A minibinder against Bacillus weihaiensis phosphoglycerate mutase

A phenylalanine on phosphoglycerate mutase from Bacillus weihaiensis marked this site, a largely hydrophobic patch bordered by lysines and arginines. A 64-residue minibinder lay across it with both of its helices. All structures and outcomes here were computed, and none was tested in the laboratory.

Target sequence: MEISFIRHGRSTWTNQHKITASELRTWILQYDQSGIITEAPVPVASKTKAIKASLLVTSDLLRSISSATHLSGRAPDVAEGLFREVEIPAPPTLFNRIRLRPGTWLILMRIAWLFGYSNHCESKVAATKRAIAAAELLVEFAEEHQSITLIGHGIFNKLIAKELLKRGWQNEKKHSTKHWACVSYVRRSE

Starting binder: MSADEELAEVLRRSRSEFTRELERLERRGGHGEGDREEVERFRRIARIIDRVYRRWLEEHEARR

This is the structural model for those sequences.
Amino acid sequence: MEISFIRHGRSTWTNQHKITASELRTWILQYDQSGIITEAPVPVASKTKAIKASLLVTSDLLRSISSATHLSGRAPDVAEGLFREVEIPAPPTLFNRIRLRPGTWLILMRIAWLFGYSNHCESKVAATKRAIAAAELLVEFAEEHQSITLIGHGIFNKLIAKELLKRGWQNEKKHSTKHWACVSYVRRSE
Amino acid sequence: MSADEELAEVLRRSRSEFTRELERLERRGGHGEGDREEVERFRRIARIIDRVYRRWLEEHEARR
Repeated sequence: MEISFIRHGRSTWTNQHKITASELRTWILQYDQSGIITEAPVPVASKTKAIKASLLVTSDLLRSISSATHLSGRAPDVAEGLFREVEIPAPPTLFNRIRLRPGTWLILMRIAWLFGYSNHCESKVAATKRAIAAAELLVEFAEEHQSITLIGHGIFNKLIAKELLKRGWQNEKKHSTKHWACVSYVRRSE
Repeated sequence: MSADEELAEVLRRSRSEFTRELERLERRGGHGEGDREEVERFRRIARIIDRVYRRWLEEHEARR
């Protein structure tokens, strides 16, 4: 049995105009409504994995779904909110007094989240529970279909993969979060 | 530009940009007790970003 993870392609939403803390939510909503850049070459290994997958899985976010279609030429078999990226916490309202590039906000808030800051956002504990549920569903899919490919998101794919490792799945490559990067996990069907 | 160089540039910009704006915020004052805790939390986060960036620099300079 094999479960492969691919991170979606790079977003077409590239606006880096400086924004306040309160404007970050709107910026993220626009990011979530955006597709992917399709002009850049895709790694052959990732394209092959998506084409050959017995079951092709995505989140319900457009960048995930669009990436699956771009790689495989077909719609995903499963598209579920269960596989969404970890949410970005809202910055403190004090920071409405400063303006930063969206990329700067995202890095700050991702690190804050890793260290326990979860304002208006799922906590690390809640995200771990969702990752457990996602891992269990992917294992069920692999038991039925043998070869599963999830075209998902950088941080959440790593959380799922961590749960697979606890369940005896193994990988030969270090997990990469780069766009299009593919990492596979295997387990015997016995 | 390589993916490693892209990440390094993002970290460099983010470190500089946030540190500058946090200093400006602290100089302006008007902070309550809860605001001071949030500022201190995010000052620690800025230090983490700085350490990650410096580690990246050391590793890539050692490869030259």

Each variant added mutations to the template, meaning the best binder so far, and was compared with it.

Variant 1 was S14A/F42Q/I45F. On binder helix 1, Ser14 had hydrogen-bonded to target Thr104. On helix 2, Phe42 had nestled among target Pro92, Phe95, Met109, Ala112 and Tyr117, while Ile45 had met target Leu108, Ile111 and Ala112. Computed binding went down sharply. The binder shifted, Ala14 moved to target Leu108, and Phe45 took over much of Phe42's place, perhaps because polar glutamine filled it poorly.

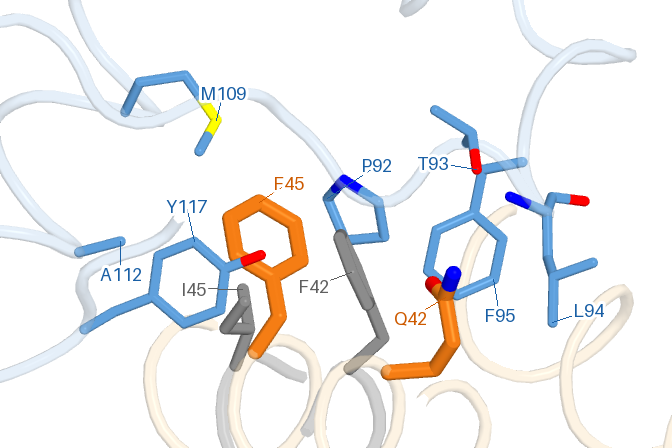
F42Q/I45F near target Pro92, Phe95, Met109 and Tyr117, with the old binder laid onto the new pose, old side chains gray, new ones orange and target residues blue. Here and below, any dashes link polar atoms that lie close in one sampled model; the description keeps to bonds found in a majority of the models.

Variant 2, S14Q/E17Y/G29I, changed Ser14 beside target Thr104, the loop residue Gly29 near target Arg97, and Glu17. That helix 1 glutamate had formed salt bridges with target Lys18 and Arg101, and hydrogen bonds with Thr104 and the Arg101 backbone. The modelled interface deteriorated severely. The binder could not be placed reliably, so the loss of that polar network is only a plausible cause.

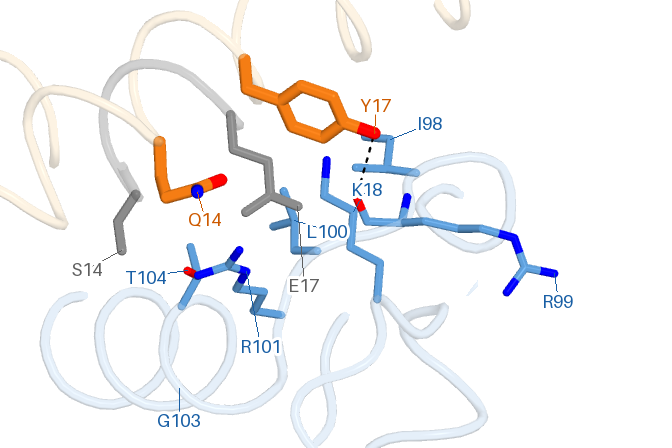
S14Q/E17Y beside target Lys18, Arg101 and Thr104.

In variant 3, A3P/E6Q altered the start of helix 1, where Ala3 had touched target Lys178 and Glu6 had paired with target Arg10. Computed binding went down. Pro3 kept its contact, but neutral Gln6 found no lasting partner, suggesting that the salt bridge had been useful.

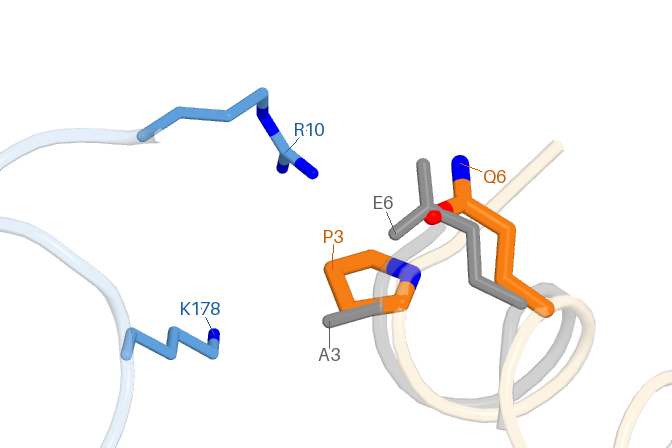
A3P/E6Q with target Arg10 and Lys178.

Variant 4 carried D35E/R41A/F42M on helix 2. Asp35 had rested on target Leu94, Arg41 on target Tyr117, and Phe42 in the pocket beside target Phe95. Computed binding went down steeply. With no dependable pose, contacts could not explain the result.

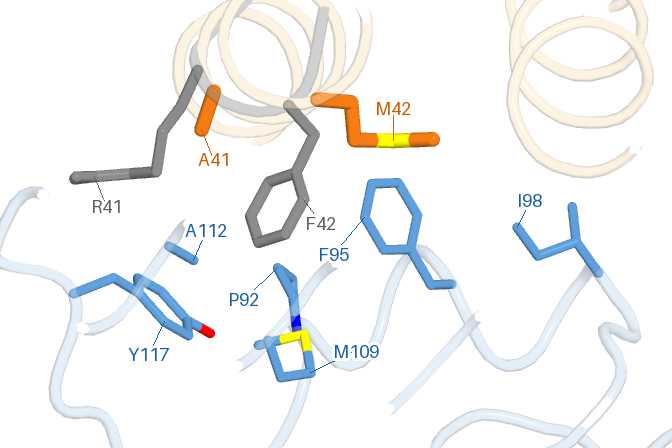
R41A/F42M near target Phe95, Met109 and Tyr117, with the variant laid onto the earlier pose.

Variant 5, V10S/S14A, replaced a helix 1 valine lying against target Ile107 and the serine bonded to target Thr104. The modelled interface improved, and this became the template. Ser10 only grazed Ile107, but Ala14 settled against both target residues, and binder Arg13 gained packing with target Arg101. Alanine favors helices and may have suited this partly nonpolar spot, although neither mutation was tried alone.

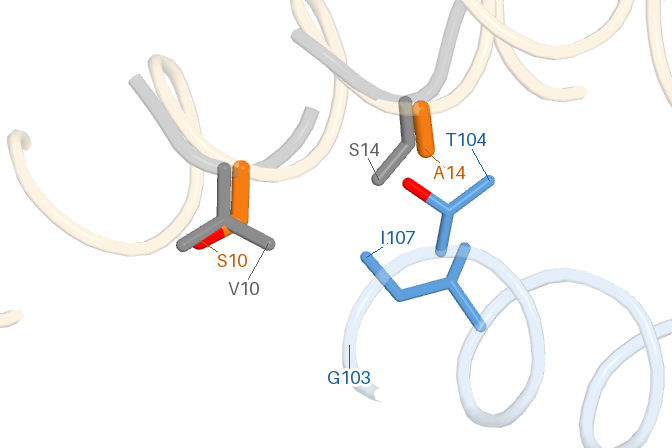
V10S/S14A beside target Gly103, Thr104 and Ile107.

Variant 6 combined E6N/F18L/I45F. Glu6 had paired with target Arg10, Phe18 on helix 1 had covered target Phe95, Ile98 and Leu108, and Ile45 had also reached Leu108. The modelled interface deteriorated greatly. In a shifted pose the salt bridge was gone, Leu18 met target Leu100 and Leu108, and Phe45 met target Phe95, Leu108 and Met109. Moving aromatic bulk between the helices probably disturbed their fit.

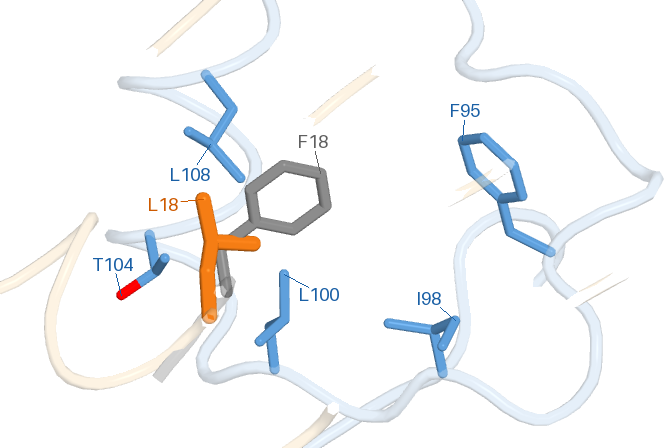
F18L among target Phe95, Ile98, Leu100 and Leu108.

Variant 7 was E21A/H31L/E38Q. Glu21 on helix 1 had lain against target Ile98 and Leu100, His31 in the loop had skimmed target Leu94 and Arg97, and Glu38 on helix 2 had touched target Pro92. Computed binding went up, and all three mutations entered the template. Ala21 retained Ile98, Leu31 and Gln38 kept the earlier contacts, and binder Phe18 now reached Leu100. Removing charges from beside nonpolar surface may have made it easier to bury, but the individual contributions were not separated.

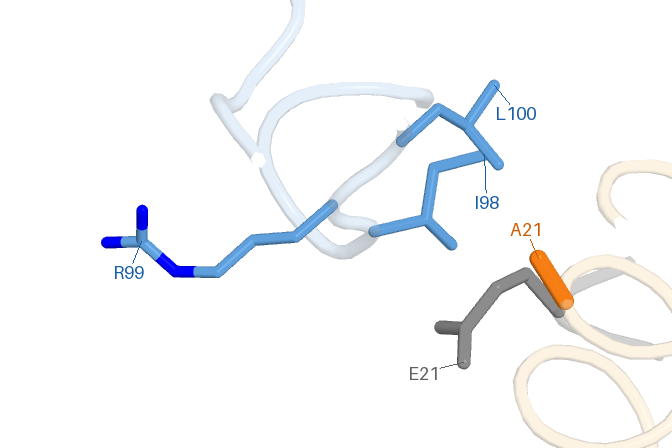
E21A next to target Ile98, Arg99 and Leu100.

Variant 8 placed A3V/S10F/L25Y along helix 1. Ala3 had touched target Lys178, Ser10 had brushed target Ile107, and Leu25 had sat among target Leu94, Phe95, Arg97 and Ile98. Computed binding went down markedly. Val3 kept its partner and Phe10 met target Gly103 and Ile107, but Tyr25 lost Leu94 and Phe95, and binder Ala14 left Ile107. The rings may have been too bulky for close seating.

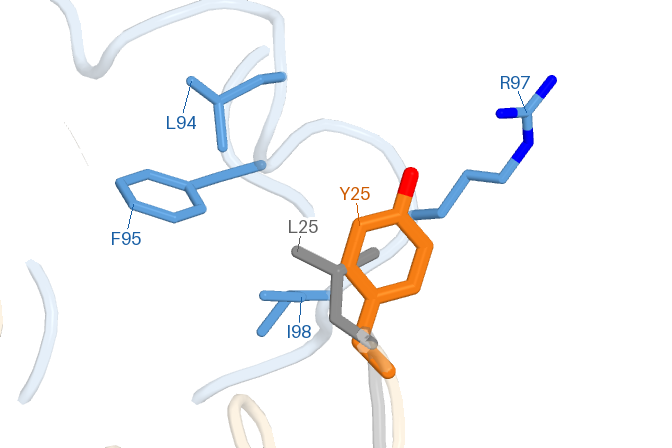
L25Y among target Leu94, Phe95, Arg97 and Ile98.

In variant 9, D35E/I45F changed the aspartate on target Leu94 and the isoleucine on target Leu108, Ile111 and Ala112. The modelled interface deteriorated. Glu35 added a salt bridge to target Arg97, but Phe45 traded Leu108 for target Phe115, and binder Glu17 lost its bridge to target Lys18. The new charge pair apparently could not offset the altered fit.

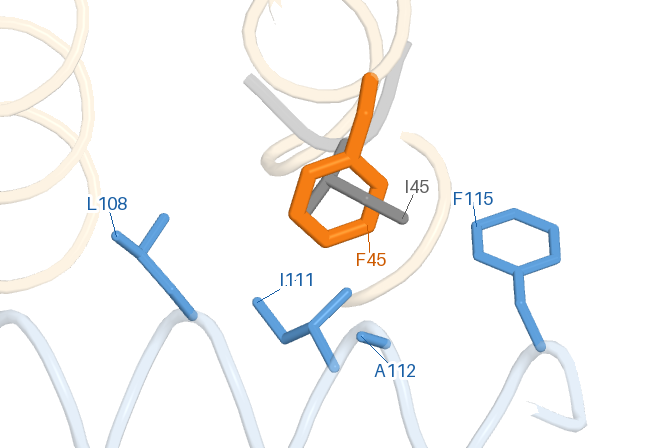
I45F against target Leu108, Ile111, Ala112 and Phe115.

Variant 10 introduced R24E/V39L/F42A. Arg24 on helix 1 had lacked a stable partner, Val39 on helix 2 had grazed target Leu94, and Phe42 had filled its pocket. Computed binding went down sharply. Glu24 and Leu39 added no contacts, while Ala42 kept only target Phe95, probably leaving the pocket mostly empty.

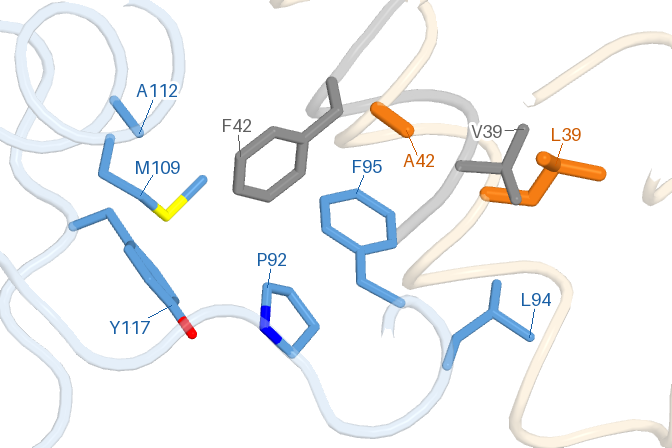
V39L/F42A with target Pro92, Leu94, Phe95 and Tyr117.

Variant 11, D35E/F42A/I49F, changed Asp35 beside target Leu94, Phe42 in the pocket, and Ile49, which had met target Ile107 and Ile111 from helix 2. Computed binding went down. The binder moved, Glu35 paired with target Arg97, and Phe49 added target Leu108, but Ala42 scarcely reached target Phe95. The gains seemed insufficient to replace the ring at position 42.

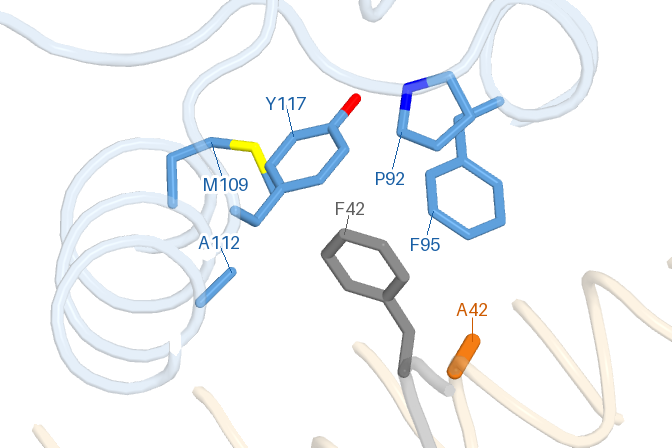
F42A among target Pro92, Phe95, Met109, Ala112 and Tyr117.

Variant 12 was R28M/F42A. Arg28, late in helix 1, had hydrogen-bonded to the backbone of target Arg97, and Phe42 had spanned the pocket from target Pro92 to Tyr117. The modelled interface deteriorated. Met28 merely leaned on Arg97, Ala42 touched only target Phe95, and binder Phe18 lost target Phe95 and Ile98. Phe42 may therefore also have supported neighboring packing.

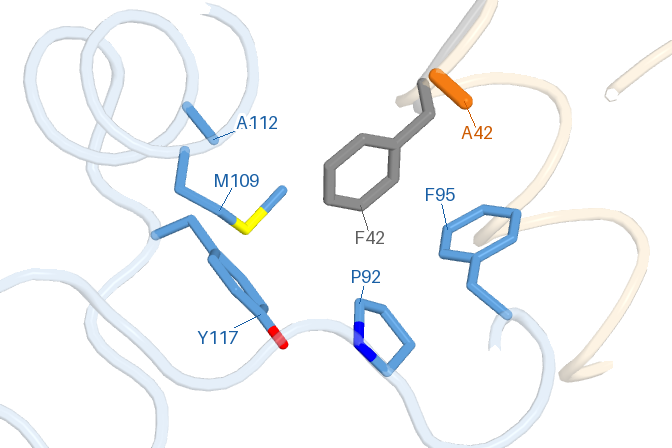
F42A facing target Phe95, Met109 and Tyr117.

With A3N/F42V, variant 13 altered the alanine by target Lys178 and the pocket phenylalanine. Computed binding went down a long way. Asn3 kept its contact, whereas Val42 reached only target Leu94 and Phe95. Valine, though hydrophobic, was probably too short for the pocket.

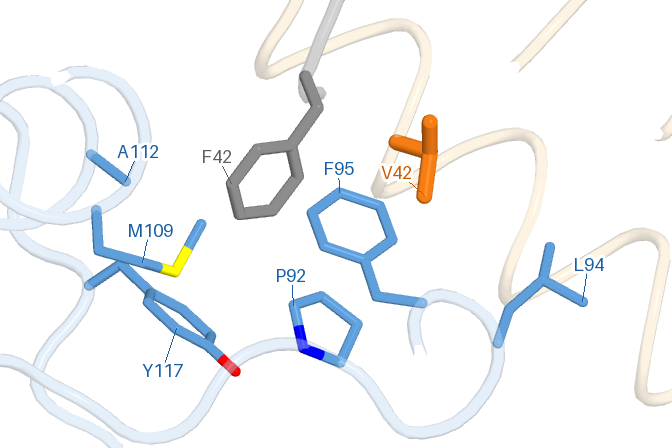
F42V near target Leu94, Phe95, Met109 and Tyr117.

Variant 14 carried L25I/Q38K/I45Q, at positions that had packed around target Leu94, Pro92 and Leu108, respectively. The modelled interface deteriorated severely. Lys38 stayed on Pro92, but Ile25 lost target Leu94 and Arg97, and Gln45 lost Leu108. Different branching at position 25 and polarity at 45 could each have loosened the packing.

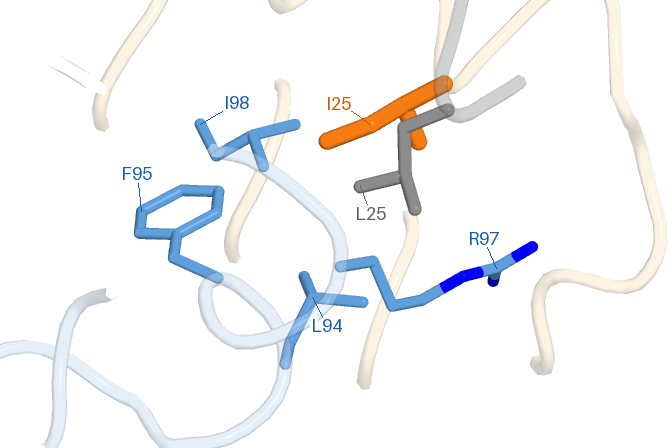
L25I beside target Leu94, Phe95, Arg97 and Ile98.

Variant 15, I45M/I49V, replaced the isoleucines that together had covered target Ile107, Leu108, Ile111 and Ala112. Computed binding went down. Met45 lay on target Ala112 and Phe115, and Val49 kept only Ile111. Both remained nonpolar, suggesting that shape and reach mattered along this target helix.

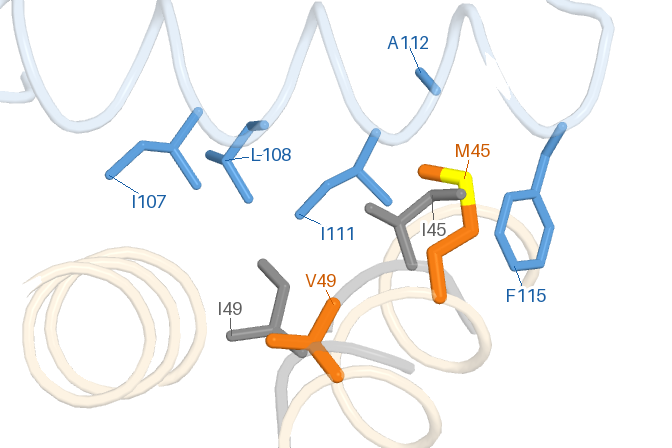
I45M/I49V along target Ile107, Leu108, Ile111, Ala112 and Phe115.

Variant 16 was S10E/L11Y/L25P. Ser10 had brushed target Ile107, Leu11 had rested on it, and Leu25 had fitted against target Leu94, Phe95, Arg97 and Ile98. The modelled interface deteriorated greatly. Glu10 and Tyr11 preserved the old contacts, but Pro25 made none that persisted. Proline lacks leucine's reach and may also have distorted helix 1.

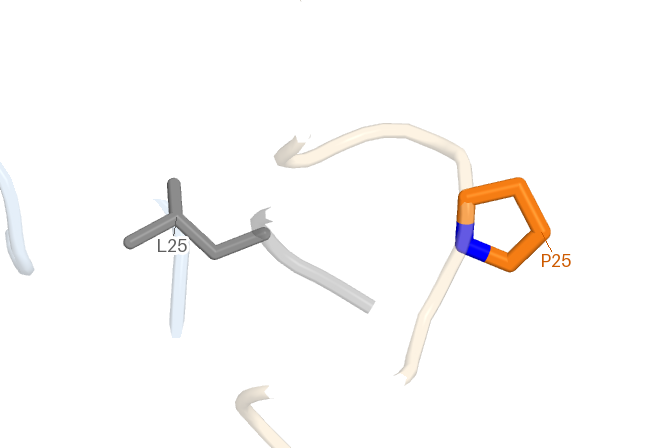
L25P, with the old binder laid onto the new pose.

Variant 17 combined E17A/L25Y/R41Y. Glu17 had bridged target Lys18 and Arg101, Leu25 had packed around target Phe95, and Arg41 had touched target Tyr117. Computed binding went down steeply. Tyr41 kept its partner, but Ala17 only skimmed target Leu100 and Thr104, and Tyr25 again missed target Leu94 and Phe95. Both the polar and the nonpolar losses probably contributed.

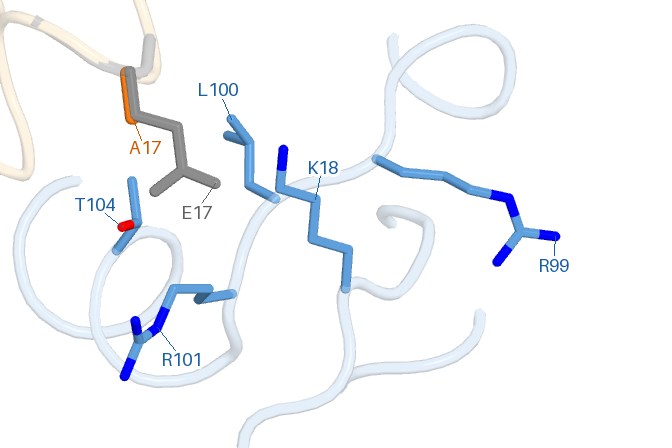
E17A near target Lys18, Leu100, Arg101 and Thr104.

The best design overall was variant 7, carrying V10S/S14A/E21A/H31L/E38Q. Its interface was predicted with confidence, and computed binding had gone up greatly from the start.

Final binder: MSADEELAESLRRARSEFTRALERLERRGGLGEGDREQVERFRRIARIIDRVYRRWLEEHEARR

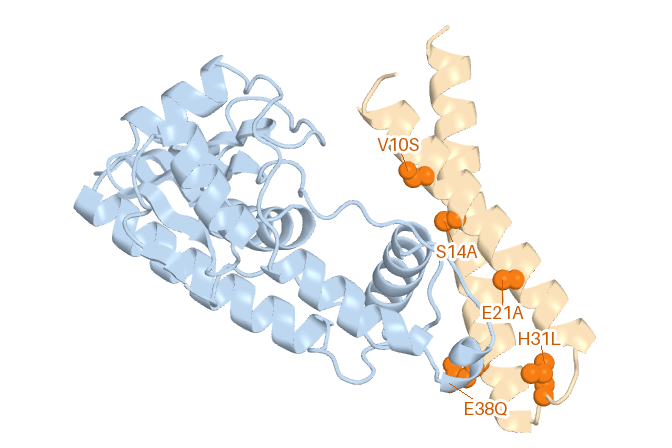
The final complex, with the target pale blue, the binder pale orange and side chains that differ from the start as orange spheres.

The predictions favored a binder with a closely fitted hydrophobic face: phenylalanines at 18 and 42 and leucine at 25 around target Phe95, and isoleucines at 45 and 49 along the target helix bearing Ile111. They also favored glutamate at 17, facing target Lys18 and Arg101. Alanines at 14 and 21 and neutral glutamine at 38 were favored within their sets of mutations. The changes to avoid, judging from combined mutations, were a smaller or polar residue at 42, tyrosine, isoleucine or proline at 25, a bulkier, more flexible or polar residue at 45, and loss of the acid at 17.